A helical minibinder against a Woesearchaeota glutaredoxin

The centre of this site is a leucine, an oily side chain standing out from a target helix, with a glutamine beside it. It belongs to a glutaredoxin from Candidatus Woesearchaeota, one of a family of small proteins known for thiol redox chemistry. Every structure and binding outcome described here is computed; nothing has been measured.

Target sequence: MTLITLYTTKGCTKCPAAKKLCREVAEETGSGYEEVDLEEHMIEALQRQIASAPTIVINREVAFRSVVPTKQELMSKIKELSR
Starting binder sequence: SLSFKEKILILIANFLAEFVEKNPEAAELLKKFVKKVWNEDLSAKEFKKLVSDFLKEFYKVIREGGDKKLVKKAEKKIAQIEKKVDEAVELEEQ

Backbone model:
Amino acid sequence: MTLITLYTTKGCTKCPAAKKLCREVAEETGSGYEEVDLEEHMIEALQRQIASAPTIVINREVAFRSVVPTKQELMSKIKELSR
Amino acid sequence: SLSFKEKILILIANFLAEFVEKNPEAAELLKKFVKKVWNEDLSAKEFKKLVSDFLKEFYKVIREGGDKKLVKKAEKKIAQIEKKVDEAVELEEQ
């Protein structure tokens, strides 16, 4: 089962769009979905090389940093990492 | 790609992992430092000064913990961090 984890911050202008996209894709693919507040988990995120928002992680692999991908890009990355 | 600041913060978080796992005051100090610099638009020189100040405070907290072996490890890790920060700042300013 694929898990999509979105790292966000409160001041992140791109994060609302990222949340909407990740929720839609998780529903359409049957993937799990969680949001992580980067500011509450800074050290753990840094140790995983996550230092910006939005950051999309798929099954523990950082897939997109500081960007909101297109739906097609996210769907393709999920297929790639779920093999 | 990762920015100059992001690379250094990742380095610090990983190099100091053992100490923050063993010393809650050290963990809190690191969290405060990262939070302080996270959204700041700092020059390389300004960032280096903040890193240096943080590392001095971090060392004091580890020393106060009284574990002589851990203090020796901290001295080595801090020196490694300072060297890498110096190298990174020089490259950024070129």

That leucine is the target's L46, and its neighbour is Q47. Around them lie the target's L38, E39, M42 and I43 on helices, R65 on a strand, and T9, G11, Q49, A51 and S52 in loops. The binder has 94 residues and meets this surface mainly with two helices. On helix 1, L9, I10 and A13 rest against L46, I10 also reaches Q49, E6 sits on A51, and N14 lies on Q47. A13 also makes a hydrogen bond to Q47 through its backbone. On helix 2, L30 and K31 cover I43, V34 and K35 meet M42, and W38 spans L38, M42, L46 and A51. Ahead of the helices, L2 lies on R65. This design is the first current lead.

With I10Y + K31W, predicted binding weakens sharply, and the current lead stays. I10 on helix 1 touches the target's L46 and Q49, while K31 on helix 2 lies on I43. Neither new aromatic side chain is placed reliably in the modelled complex. Both are bulky, so crowding is a plausible reason, but the pair cannot be separated.

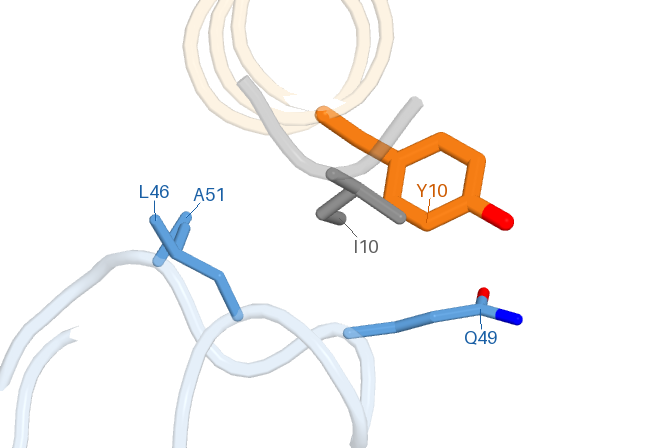
Close-up of I10Y, with the old side chain gray, the new one orange, and target residues L46, Q49 and A51 blue. The close-ups each come from a single predicted structure, whose polar contacts are dashed; the text follows the consensus of the predictions, so the two can differ.

L9I leaves the binder's predicted hold on the target looser than in the current lead, which is kept. L9, on helix 1, rests on the target's L46, and isoleucine still does. The neighbouring I10, however, loses its own contact with L46. The two side chains are equally oily, so the difference probably lies in shape.

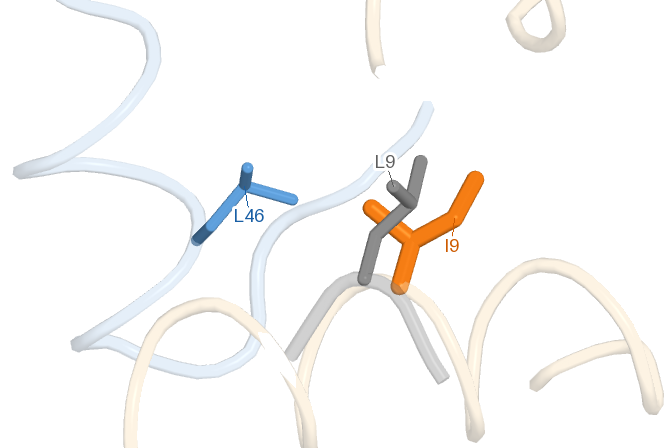
Close-up of L9I beside target residue L46.

E6Y + A17N in the binder produces much looser predicted binding than the current lead, which carries on unchanged. E6, near the start of helix 1, lies on the target's A51; A17, further along, only grazes Q47. Neither replacement settles into a dependable position. Tyrosine removes a negative charge and adds a ring, which may suit this spot poorly, though A17N could share the blame.

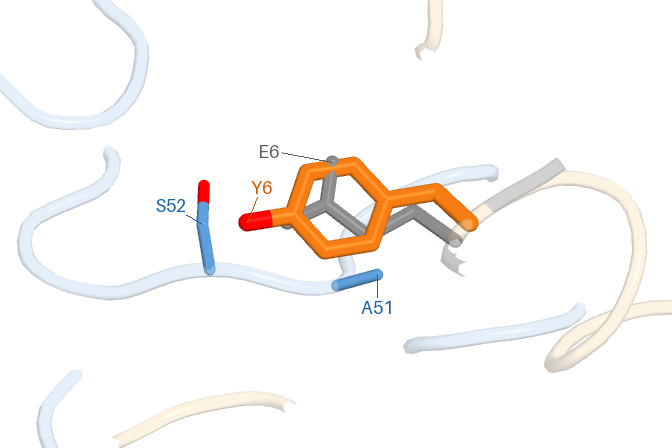
Close-up of E6Y, with target residues A51 and S52.

Under I10M + N14H, predicted affinity for the target drops a long way, so the lead is unchanged. M10 keeps the contacts isoleucine made with L46 and Q49. H14, by contrast, loses the asparagine's hold on Q47. That lost polar contact may contribute, but the flexible methionine was changed at the same time and cannot be cleared.

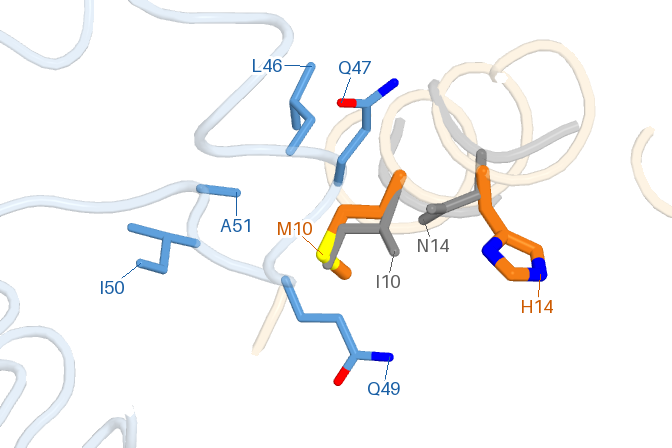
Close-up of I10M and N14H, with target residues L46, Q47, Q49, I50 and A51.

As a variant of the current lead, I10L is predicted to be a weaker binder of the target, and it is set aside. Leucine touches L46 and Q49 as isoleucine did, and adds A51. The binder's W38 also gains T9. Against that, A13 loses its backbone hydrogen bond to Q47, and N14 comes away from the same residue. Leucine is as oily as isoleucine but branches differently, so shape is again the likelier issue.

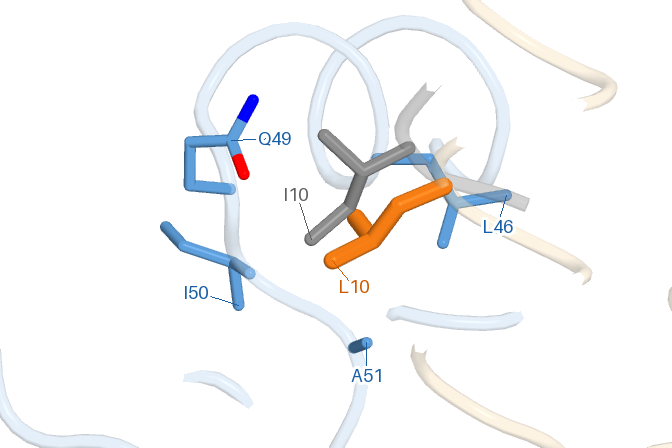
Close-up of I10L, with target residues L46, Q49, I50 and A51.

A13L + V34F, compared with the current lead, is predicted to reduce affinity for the target severely; the lead remains. A13 on helix 1 sits against L46 and bonds to Q47 through its backbone, while V34 on helix 2 touches M42 and L46. Both replacements are larger, and neither is confidently placed. Too much bulk around L46 would explain this, without showing which mutation matters more.

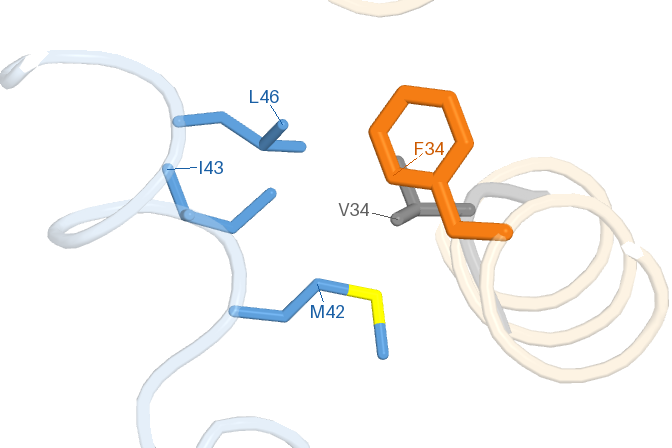
Close-up of V34F, with target residues M42, I43 and L46.

With L9H, binding is predicted to weaken greatly, and the current lead stands. Where leucine lay on the target's L46, histidine has no reliably modelled position. Histidine is much more polar than leucine, a poor match for an oily partner, and that is the probable reason.

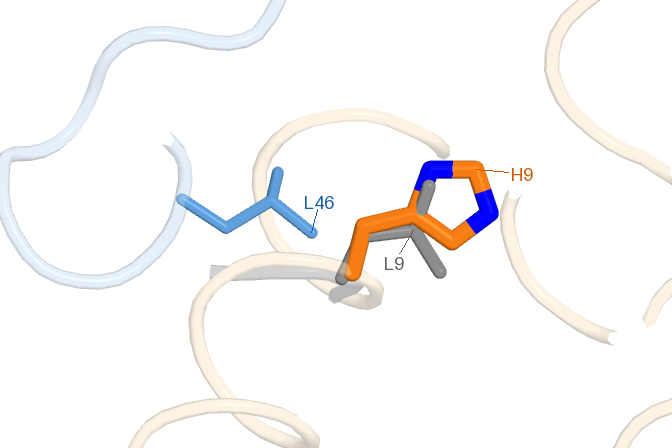
Close-up of L9H beside target residue L46.

L9A leaves the binder's predicted hold on the target far looser than in the current lead, which is retained. Alanine stays oily but is much smaller, and its contact with the target's L46 shrinks to a light touch. The lost contact area is a likely cause.

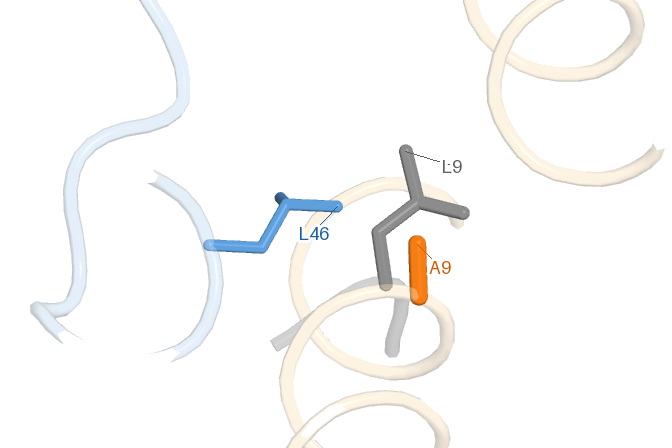
Close-up of L9A beside target residue L46.

L2V + A13P in the binder produces much looser predicted binding than the current lead, which does not change. L2 covers the target's R65 from a loop, and A13 meets L46 and Q47 from within helix 1. Both contacts become uncertain. Proline tends to disrupt a helix when placed inside one, so A13P is a reasonable suspect, but L2V is not exonerated.

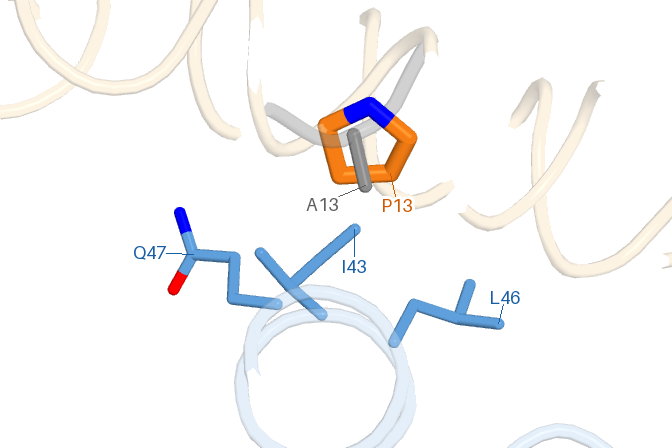
Close-up of A13P, with target residues I43, L46 and Q47.

Under I10V + E21R, predicted affinity for the target goes up, and the design with both mutations becomes the current lead. V10 is slightly shorter than isoleucine and keeps Q49 while giving up L46. Position 21, late in helix 1, has no steady target contact before or after. Elsewhere, the binder's E6 gains a hydrogen bond to S52, K31 reaches M42 and W38 reaches E39, while L9 loses L46 and A13 its bond to Q47. These new contacts may outweigh the losses, but they don't reveal which mutation brings the benefit.

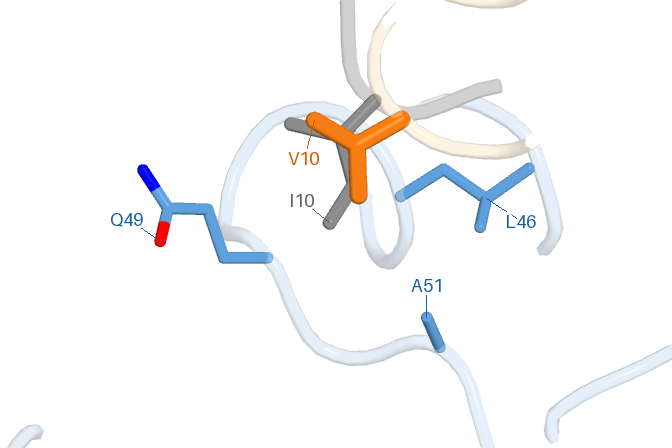
Close-up of I10V, with target residues L46, Q49 and A51.

As a variant of the current lead, V10T + K31R is predicted to be a weaker binder of the target, so V10 and K31 stay. Threonine touches both L46 and Q49, where valine had only Q49, and A13 recovers its backbone bond to Q47. But R31 merely brushes M42 and I43, and W38 loses E39. Threonine resembles valine in size but carries a polar hydroxyl, which may be unwelcome near L46; the arginine may matter too.

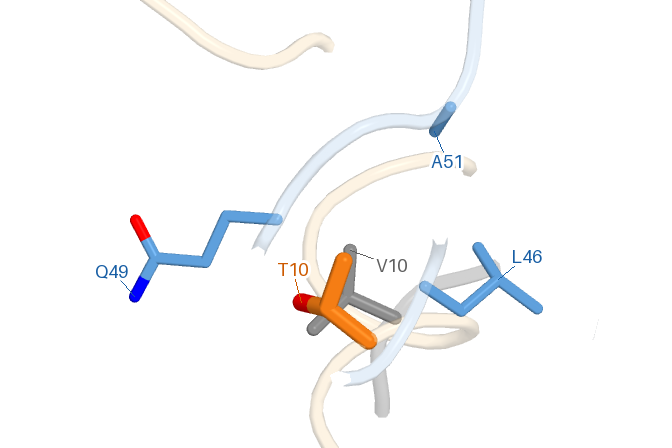
Close-up of V10T, with target residues L46, Q49 and A51.

K35I + W38R, compared with the current lead, is predicted to reduce affinity for the target, and the lead is kept. Both positions are on helix 2. I35 holds on to M42 but gives up E39. R38 keeps only L38, where tryptophan also covered E39, M42 and A51 and its side chain bonded to the backbone of A51. Losing that broad aromatic surface is the likelier cause, though the mutations were made together.

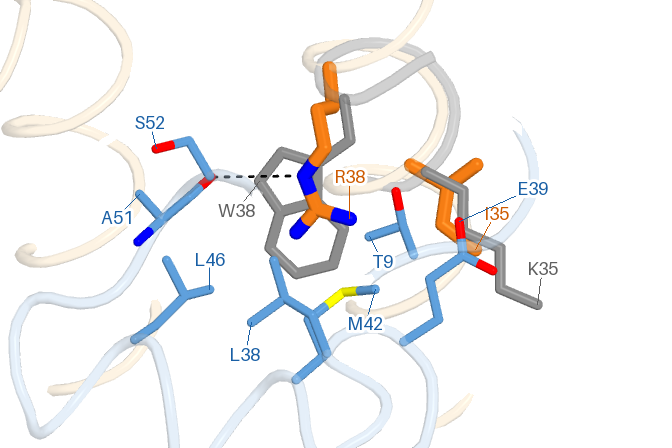
Close-up of K35I and W38R, with target residues T9, L38, E39, M42, L46, A51 and S52.

With V34W + W38L, predicted binding weakens drastically, and the current lead remains. Tryptophan at 34 gathers contacts with L38, M42, A45, L46 and A51, and its side chain bonds to the backbone of L38. L38 of the binder touches T9, E39, A51 and the target's own L38, but not M42. The binder's K35 swaps M42 for a salt bridge with E40. So many contacts make the size of the loss hard to explain; moving the large ring from 38 to 34 evidently does not preserve the fit.

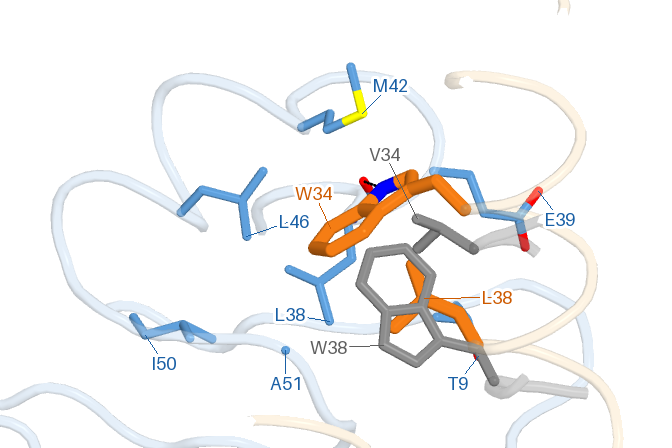
Close-up of V34W and W38L, with target residues T9, L38, E39, M42, L46, I50 and A51.

N14D + L30S leaves the binder's predicted hold on the target looser than in the current lead, which carries on. At 14, the slight touch on Q47 is the same with either residue. At 30, on helix 2, leucine covers I43, whereas serine only skims M42. Swapping an oily side chain for a small polar one is the probable weakness. New contacts to T9 from the binder's W38 and N39 don't compensate.

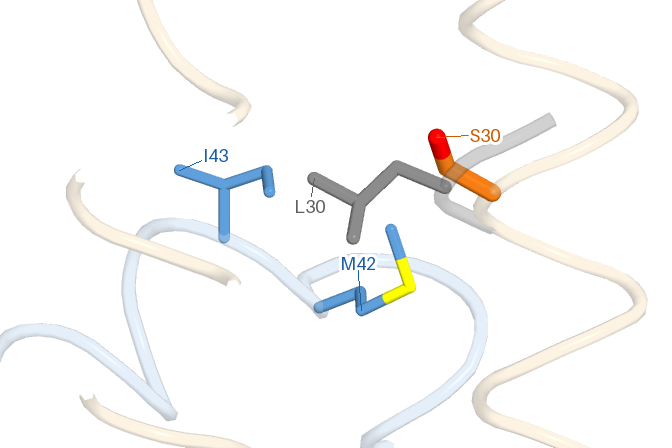
Close-up of L30S, with target residues M42 and I43.

L9F in the binder produces much looser predicted binding than the current lead, which is unchanged. In this lead L9 lightly touches L46 and A51; phenylalanine lies more firmly on L46. Yet E6 loses its hydrogen bond to S52, K31 loses M42 and W38 loses E39. The larger ring may disturb the surrounding fit, despite its better local contact.

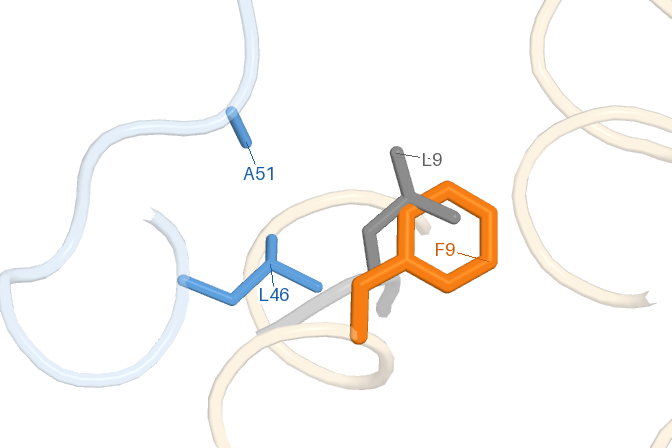
Close-up of L9F, with target residues L46 and A51.

Under A27L, predicted affinity for the target goes up, and L27 joins the current lead. Position 27, early in helix 2, had no steady contact as alanine. Leucine now lightly touches the target's I43, and W38 gains T9. A little extra oily surface beside I43 is a plausible reason, and this mutation was made alone.

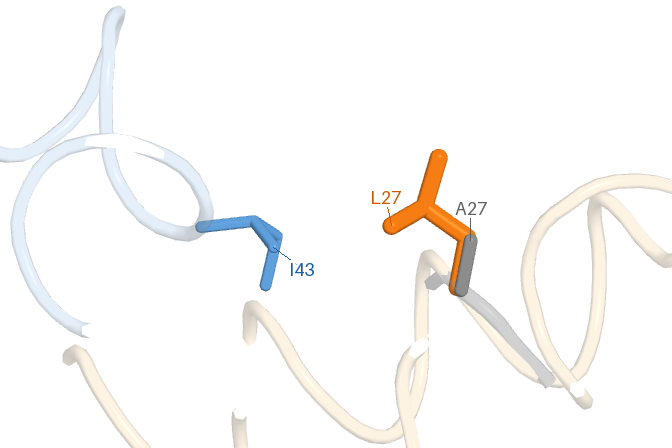
Close-up of A27L beside target residue I43.

As a variant of the current lead, V10Y + K35N is predicted to be a far weaker binder of the target, and the lead stays. Y10 still lies on Q49, but N35 only skims E39 and M42, which lysine held more firmly. Tyrosine's bulk and asparagine's shorter reach could each contribute; the contacts cannot apportion the loss.

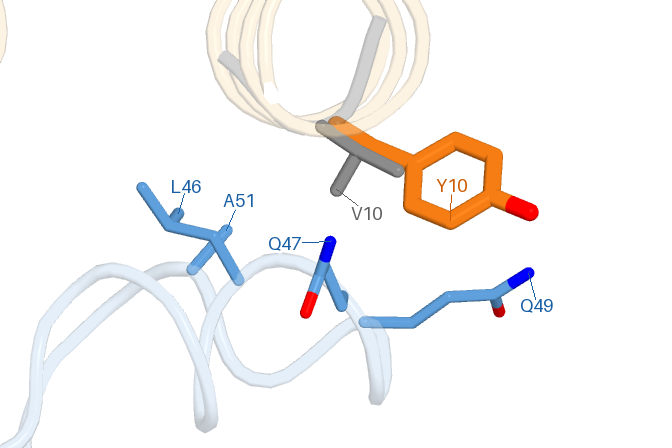
Close-up of V10Y, with target residues L46, Q47, Q49 and A51.

W38R + K45L, compared with the current lead, is predicted to reduce affinity for the target greatly, so neither is adopted. K45, on helix 3, has no steady target contact in either form. R38 keeps L38 but loses T9, E39, M42, L46, A51 and the bond to the backbone of A51. E6 also releases S52. L9, V10 and N14 gain contacts without rescuing the design. The loss of tryptophan's broad surface is the likeliest reason, though K45L came with it.

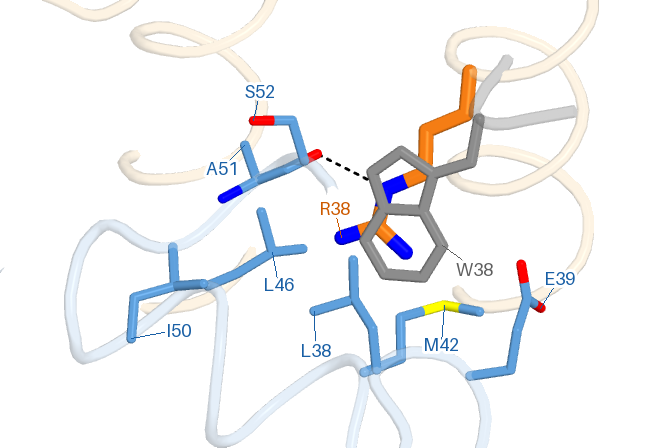
Close-up of W38R, with target residues L38, E39, M42, L46, I50, A51 and S52.

With V20A + K35I, predicted binding improves, and both mutations enter the current lead. Position 20, on helix 1, makes no steady target contact either way. I35 lies on E39 and M42 just as lysine did, while the binder's N39 loses its hydrogen bond to the target's E39. An oily side chain may suit M42 better, but V20A could also be responsible.

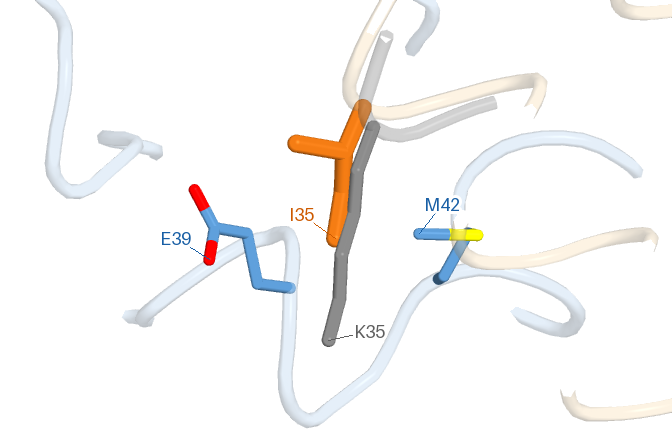
Close-up of K35I, with target residues E39 and M42.

The last lead is the best design overall, predicted to bind far more tightly than the starting one. It carries I10V, V20A, E21R, A27L and K35I.

Final binder sequence: SLSFKEKILVLIANFLAEFARKNPEALELLKKFVIKVWNEDLSAKEFKKLVSDFLKEFYKVIREGGDKKLVKKAEKKIAQIEKKVDEAVELEEQ

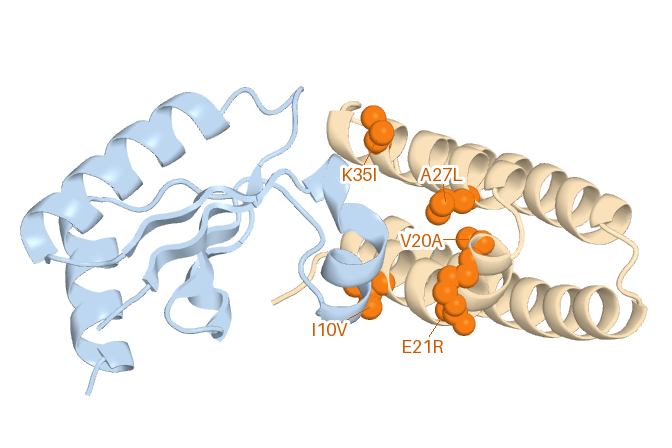
The whole final complex, target pale blue and binder pale orange, with side chains that differ from the start shown as orange spheres.

For this target, the predictions favor a close-fitting, mostly oily surface around L46, M42 and I43. The clearest single-position lesson is to keep leucine at binder position 9: isoleucine, alanine, histidine and phenylalanine all weaken predicted binding there, even though L9 itself has little contact in the later leads. At 10, a compact, branched, oily residue looks best. Valine arrived in an improved pair, leucine alone was worse than isoleucine, and pairs containing methionine, threonine or tyrosine all lost.

On helix 2, the predictions favor tryptophan at 38, where it spans T9, L38, E39, M42 and A51; every pair replacing it did worse. They also favor valine at 34 against M42 and L46, with larger aromatics best avoided, and leucine at 30 against I43. Leucine at 27 has support from a mutation made alone. Isoleucine at 35 is promising on M42, but its benefit is not isolated, since it lost alongside W38R and gained alongside V20A.

At the edges, it seems prudent to keep E6 near A51 and S52, L2 on Q49 and R65, A13 against L46, and K31 on M42. Their replacements were tried only in pairs, so this advice is tentative. Above all, more contacts do not guarantee a better prediction: fit across both helices appears to matter more than the reach of any one side chain.